# Nanobody substitutions against a DUF6455 protein from Oricola

The surface this nanobody covered was mostly helical: a band of methionines, leucines and alanines, bordered by charged side chains and a short loop. It belongs to a DUF6455 domain-containing protein from Oricola. All structures and binding outcomes here came from computer prediction, not from any assay.

Target sequence: MGILARIADRMDRQSHLMDAMMDRLEVDREALAMDTCGARLEAAARSCLMCRDSEECGRWLDGKDDTAPTFCPNIQVFELHRK

Starting nanobody (116 residues): QVQLQESGGGLVQPGGSLRLSCAASGDTFSGFVEGWYRQSPGKQRELVATILFGGMIYHVYSVKGRFTISRENAKNAWYLQMNSLKPEDTGVYYCHALTVDDEDSWGQGTQVTVSS

Backbone model:
């Protein structure tokens, strides 16, 4: 497996996690995209790409846990734009 | 080292259409953010549309339904189809990429002018 294939696999995994987190938290994605002329959306994507808590994120998404996902580096920006 | 080249800008009447193209060159381009921004005179550069992680598409609501961002999977190229253009869409449009290696690249800009 080459380095480009590993990068593609990580992008796919982190994309699904970010997408699922925003759905579960009911994030207003258009409001997030407009915040700071797009800079917050890009920063959120960058943080999720580099996230070291992907297993915990997956477990939280698989469960029906009522607790806040405090492991997530994007929790504050997602909560700011929650519907 | 990644270089981006825009094409497709120009002068168009209100209600018209343009298609912007961005081509990325470099030995190993691995973009995870690919997008279009615009800057009108006297305003900050603003996001128009972006593709995250090679597939998550966002458009700002002022262009939603009129503009469509897309990507060619076999090429390192992405596009902005702009329909139903309005005078407020006038500005310099920049393509943008952020690679997985944290390399931030911008095109030189292409002028879009919507005027009677």
């Amino acid at each position: 497996m080459g380095i480009l294939a590993r990068i593609a696999d990580r992008m796919d995994r982190q994309s699904h996690l970010m997408d699922a987190m925003m759905d579960r938290l009911e994030v207003d994605r258009e409001a997030l995209a407009m915040d700071t002329c797009g800079a917050r959306l890009e920063a959120a994507a960058r943080s999720c790409l580099m996230c070291r808590d992907s297993e915990e994120c997956g477990r939280w998404l698989d469960g029906k846990d009522d607790t806040a996902p405090t492991f997530c580096p994007n929790i504050q920006v997602f909560e700011l734009h929650r519907k | 080292q990644v270089q981006l080249q825009e094409s497709g800008g120009g002068l168009v009447q209100p209600g018209g259409s343009l298609r912007l193209s961005c081509a990325a060159s470099g030995d190993t381009f691995s973009g995870f953010v690919e997008g279009w921004y615009r800057q009108s005179p006297g305003k900050q550069r603003e996001l128009v549309a972006t593709i995250l992680f090679g597939g998550m598409i966002y458009h700002v609501y002022s262009v939603k339904g009129r503009f469509t961002i897309s990507r060619e999977n076999a090429k390192n190229a992405w596009y902005l189809q702009m329909n139903s253009l309005k005078p407020e869409d006038t500005g310099v449009y920049y393509c943008h990429a952020l690679t997985v290696d944290d390399e931030d690249s911008w095109g030189q800009g292409t002028q879009v002018t919507v005027s009677s």

Numbering runs sequentially along each chain rather than following an antibody scheme. In the starting model, the binder's CDR2 lay across the target's M11, S15, M18 and L41. CDR1 sat against target A45, R46 and L49, CDR3 reached I7 and R46, and the framework met the loop at C37. A script chose the substitutions, applying each set to the best design so far.

## Design 1: G54R

G54, in CDR2, only grazed the target's M11. When G54R was introduced, predicted binding improved, and the substitution was kept. The arginine lay against M11, although binder F53 lost contact with target M18. Arginine's long hydrocarbon stem probably covered methionine surface that glycine, lacking a side chain, could not.

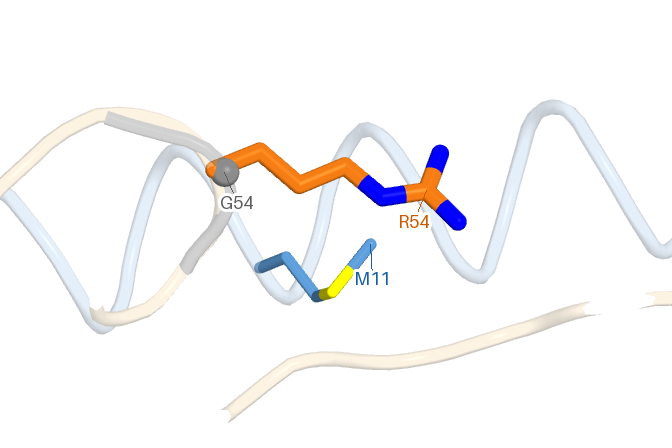
G54R beside target M11, with the old residue in gray, the new one in orange and the target in blue. Dashes in these pictures mark polar contacts in a single prediction; only those that persist from model to model count as bonds in the text.

## Design 2: F32I

F32, in CDR1, rested on the target's M11, A45, R46 and L49. With F32I, the binder was expected to bind far less tightly, and it had no reliable docked position. Isoleucine is hydrophobic too, but a short, branched side chain probably could not replace a flat ring spanning that patch.

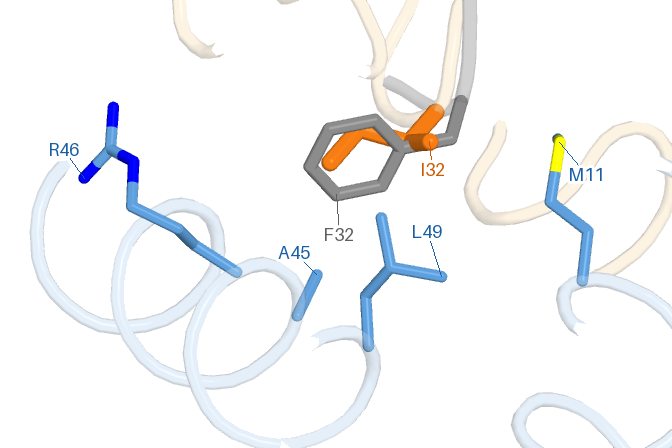
F32I with target M11, A45, R46 and L49.

## Design 3: S30D and V100I

S30, in CDR1, made no lasting contact, while V100, in CDR3, touched the target's I7 and L49. For predicted binding, the pair was harmful. D30 also stayed off the target, and I100 kept I7 but traded L49 for M11. The extra carbon may have fitted poorly, though an effect of the new charge could not be excluded.

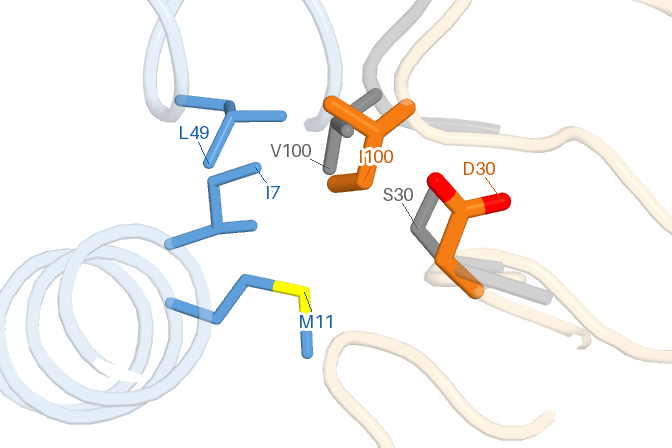
V100I and S30D, with target I7, M11 and L49.

## Design 4: L52R and L98V

L52, in CDR2, sat on the target's L41 and A45, and L98, in CDR3, leaned against target E42. Against the best design so far, this variant was predicted to bind much more weakly, and it could not be placed with confidence. Forcing a charge onto a nonpolar patch was a plausible cause, but shortening residue 98 may also have mattered.

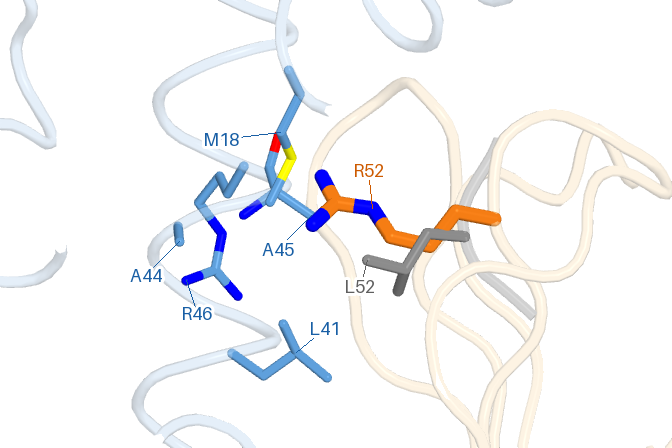
L52R overlaid on the earlier design's pose, near target M18, L41 and A45.

## Design 5: V33S and Y58F

V33, in CDR1, touched the target's E42, and Y58, in CDR2, lay against target R29, A33 and L41. Together, the substitutions likely made a much tighter binder, going by the prediction, and both were carried forward.

S33 only brushed E42, while F58 kept R29 and L41 and reached target M22 in place of A33. Binder F53 regained target M18, and framework Y61 gained a hydrogen bond to target D28. Removing the hydroxyl may have let the ring settle into a greasier spot, although this design could not separate the two changes.

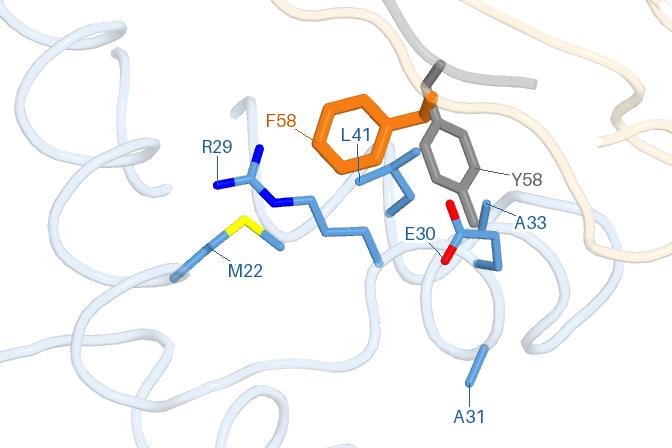
Y58F among target M22, R29, A33 and L41.

## Design 6: F58N and V100I

Binder F58 now sat among the target's M22, R29 and L41, and binder V100 touched only target I7. In silico, this variant's affinity declined sharply, and no dependable pose emerged. Small, polar asparagine would be a poor replacement for a ring in that site. V100I had also appeared in design 3, however, and may have shared the blame.

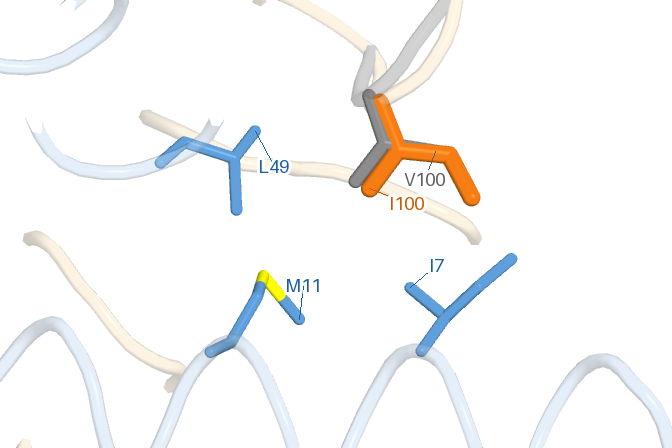
V100I overlaid on the earlier design's pose, with target I7, M11 and L49.

## Design 7: F53L and R54Y

In CDR2, F53 contacted the target's M11, Q14, S15, M18, A45 and L49, while R54 covered M11. When both substitutions went in, predicted binding fell steeply. L53 lost Q14 and M18, and Y54 touched target A8 and M11. The framework also lost its contacts with target C37, including a backbone hydrogen bond. A local change in fit may have tilted the whole binder, but neither substitution was isolated.

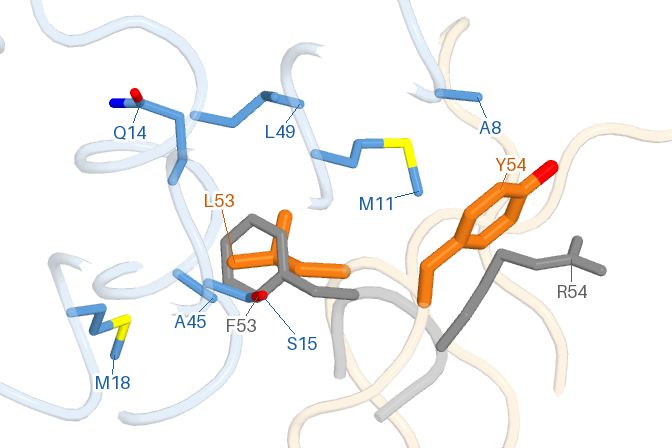
F53L and R54Y with target A8, M11, Q14, M18 and L49.

## Design 8: G55H

G55, in CDR2, had no regular partner on the target. With G55H, the binder was expected to bind about as tightly, and the substitution was not kept. The histidine hydrogen-bonded to target S15, but binder F53 lost target M18 and binder R54 lost M11. The gains and losses may simply have cancelled.

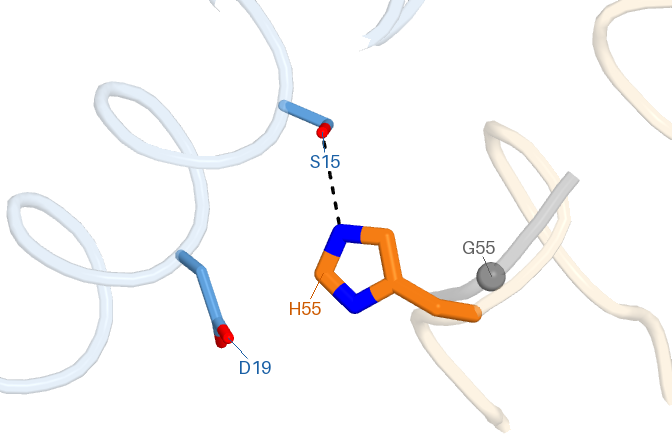
G55H near target S15 and D19.

## Design 9: F53Y

Binder F53 bridged the target's M11 to M18 stretch and the helix carrying A45 and L49. For predicted binding, F53Y was essentially inconsequential, so phenylalanine stayed. The tyrosine touched only target M11 and D12, and binder L52 lost L41 and A45. Binder F32 picked up target M11 and S15, perhaps compensating, but the contacts did not fully explain the tolerance.

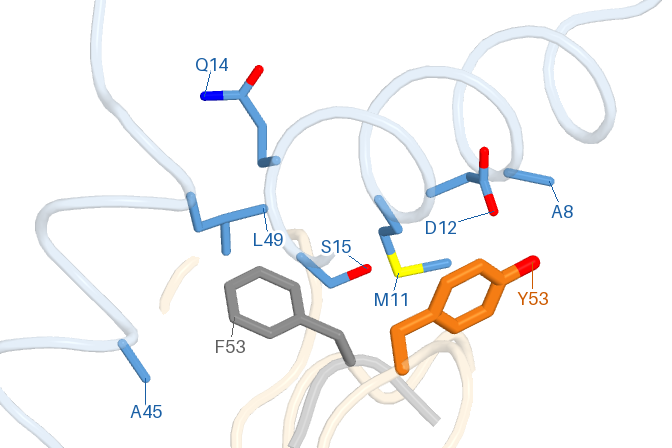
F53Y with target M11, D12, S15, A45 and L49.

## Design 10: F32M and L52F

Binder F32 covered the target's A45, R46 and L49, and binder L52 touched L41 and A45. Next to the best design so far, the variant was predicted to bind far more weakly. M32 retained only R46. F52 added target E42 and binder R54 formed a salt bridge with target D12, but the framework let go of target C37 and G38. Losing the ring at 32 fitted the lesson of design 2, though extra bulk at 52 could also have pried the framework away.

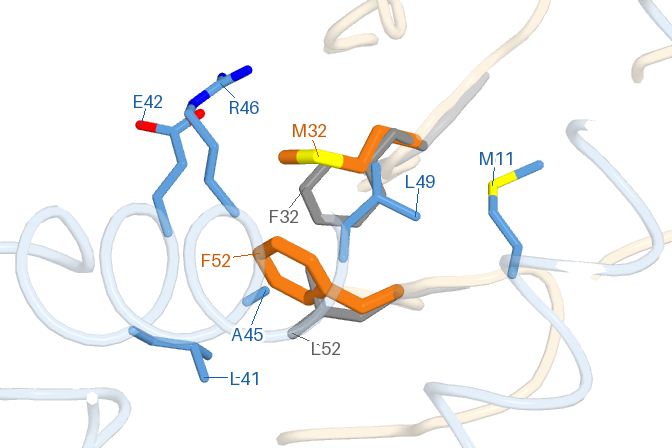
F32M and L52F with target L41, E42, A45, R46 and L49.

## Design 11: L52I and M56L

In CDR2, L52 rested on the target's L41 and A45, and M56 lay along target S15, M18 and D19. The prediction suggested that this pair made the binder tighter, and both were kept.

I52 touched only A45, while L56 traded S15 for target M22. Binder F53 reached target C48, V100 regained target L49, and H96 hydrogen-bonded to target E42. Leucine is less flexible than methionine and may have suited the methionine-rich patch, but the credit belonged to the pair.

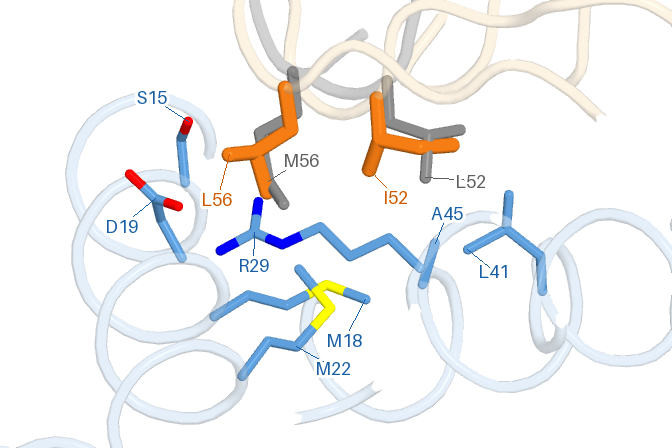
M56L and L52I with target M18, D19, M22, L41 and A45.

## Design 12: F53T and D102E

Binder F53 touched the target's M11, Q14, S15, A45, C48 and L49, and D102, in CDR3, formed a salt bridge with target R46. The variant's computed affinity declined. T53 hydrogen-bonded to S15 and the M11 backbone but no longer reached A45, C48 or L49. E102 touched target M50 and swapped the salt bridge for a backbone hydrogen bond to R46. The new hydrogen bonds apparently did not repay the lost packing, the lost ion pair, or both.

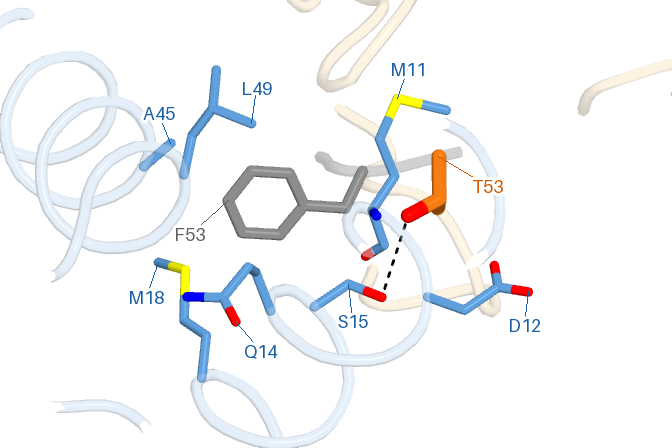
F53T with target M11, S15, A45 and L49.

## Design 13: F58Y

Binder F58 was nestled against the target's M22, R29 and L41. When F58Y restored the original tyrosine, predicted binding dropped a long way. The pose shifted, the ring moved to target M34, C37 and G38, and framework Y37 lost its hydrogen bond to target E42. The site seemed unable to accommodate a hydroxyl comfortably. This single reversal also suggested that Y58F had contributed much of the gain in design 5.

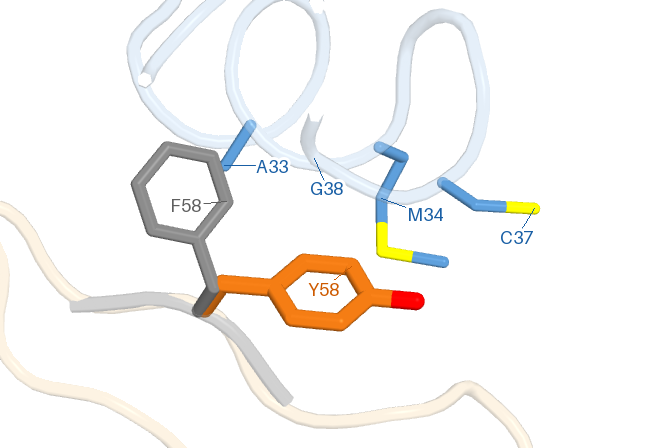
F58Y near target A33, M34, C37 and G38, with the earlier binder overlaid on the variant's pose.

## Design 14: L56Y

Binder L56 lay against the target's M18, D19 and M22. With L56Y, the binder was expected to bind much less tightly, and its placement became uncertain. Both methionine and leucine had fitted here, so a rigid, bulky ring was probably too much for the space.

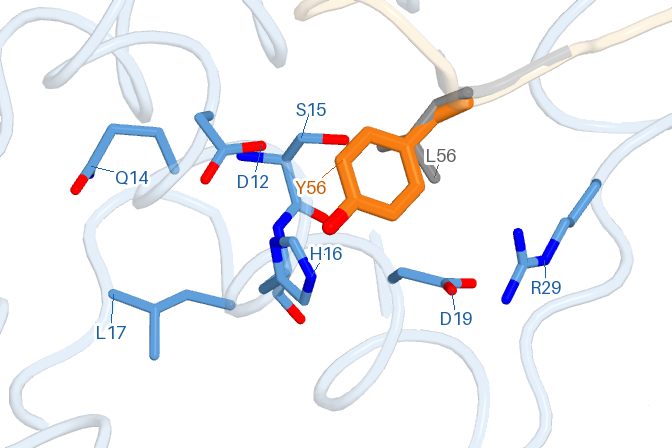
L56Y overlaid on the earlier design's pose, near target S15, H16, D19 and R29.

## Design 15: T28I and F58L

T28, in CDR1, touched the target's L4, and binder F58 contacted M22, R29 and L41. For predicted binding, the combination was detrimental. I28 made no lasting contact, and L58 kept R29 and L41 but lost M22. Leucine may have been too small to fill the site, although the loss of L4 could have contributed.

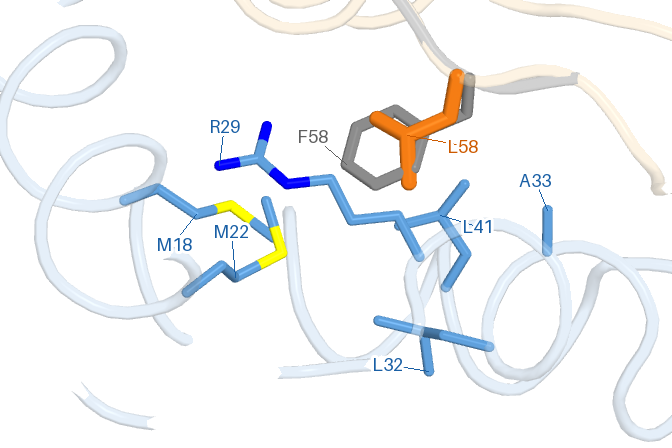
F58L among target M18, M22, R29 and L41.

## Design 16: T50I and L98Q

T50, in CDR2, just skimmed the target's L41, and binder L98 leaned on target E42. This variant and the best design so far were predicted to bind about equally, so neither substitution was kept. I50 touched E42, Q98 hydrogen-bonded to target R46, and binder S33 gained a hydrogen bond to E42 while Y37 lost one. The polar network seemed to have rearranged without net benefit.

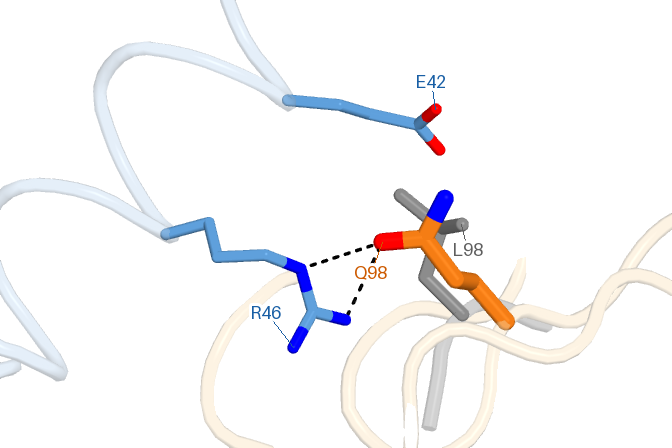
L98Q beside target E42 and R46.

## Design 17: F53H

Binder F53 still spanned the gap from the target's M11, Q14 and S15 to A45, C48 and L49. According to the prediction, F53H likely made the binder looser. The histidine touched M11 and hydrogen-bonded to target D12, leaving the A45 side. Tyrosine had moved similarly without penalty, so the shift alone did not explain the decline. Histidine's smaller, more polar ring may have buried less nonpolar surface.

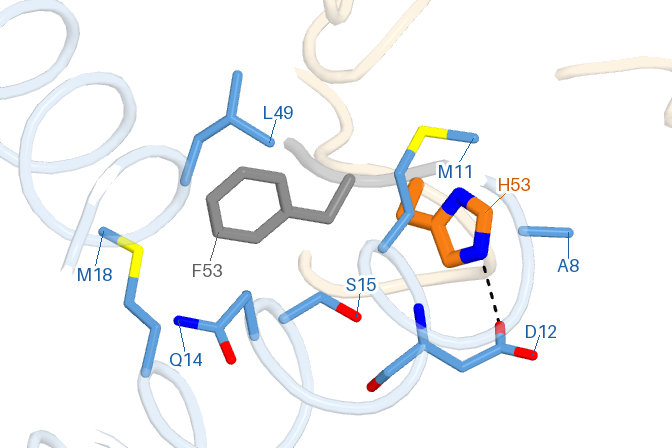
F53H with target M11, D12, S15 and L49.

## The best design and what the target wants

Design 11 was the best overall, carrying V33S, L52I, G54R, M56L and Y58F. It was predicted to bind far better than the starting nanobody, with a confidently modelled interface.

Final sequence: QVQLQESGGGLVQPGGSLRLSCAASGDTFSGFSEGWYRQSPGKQRELVATIIFRGLIFHVYSVKGRFTISRENAKNAWYLQMNSLKPEDTGVYYCHALTVDDEDSWGQGTQVTVSS

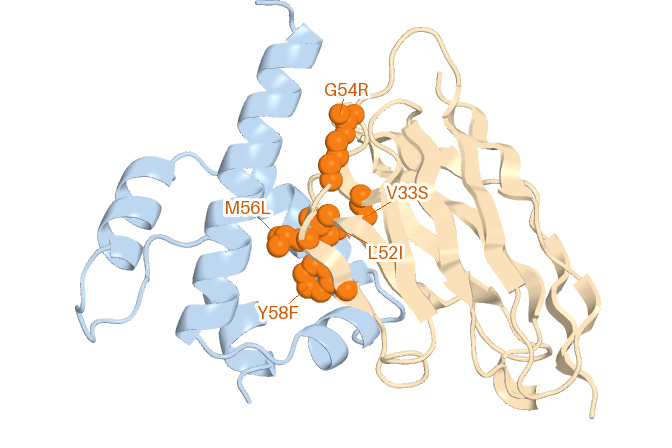
The whole final complex, with the target in pale blue, the binder in pale orange and the substituted side chains as orange spheres.

The predictions favored an interface carried by three binder rings: F32 on target A45, R46 and L49, F53 between the M11 and A45 helices, and F58 among M22, R29 and L41. Tyrosine was tolerated at 53 but very costly at 58. Between the rings, they favored aliphatic side chains at binder 52 and 56, and arginine over glycine at 54, against target M11.

Around that core, the best model paired binder D102 with target R46, K64 with E30, and Y37 and H96 with E42. It also kept a backbone hydrogen bond from binder L47 to target C37. Most of these contacts were never tested directly.

The predictions argued against shrinking the three rings or putting tyrosine at 56. With less certainty, since these came only in pairs, they disfavored arginine or phenylalanine at 52 and isoleucine at 100. Extra hydrogen bonds alone brought no predicted gain when they came at the expense of close nonpolar packing.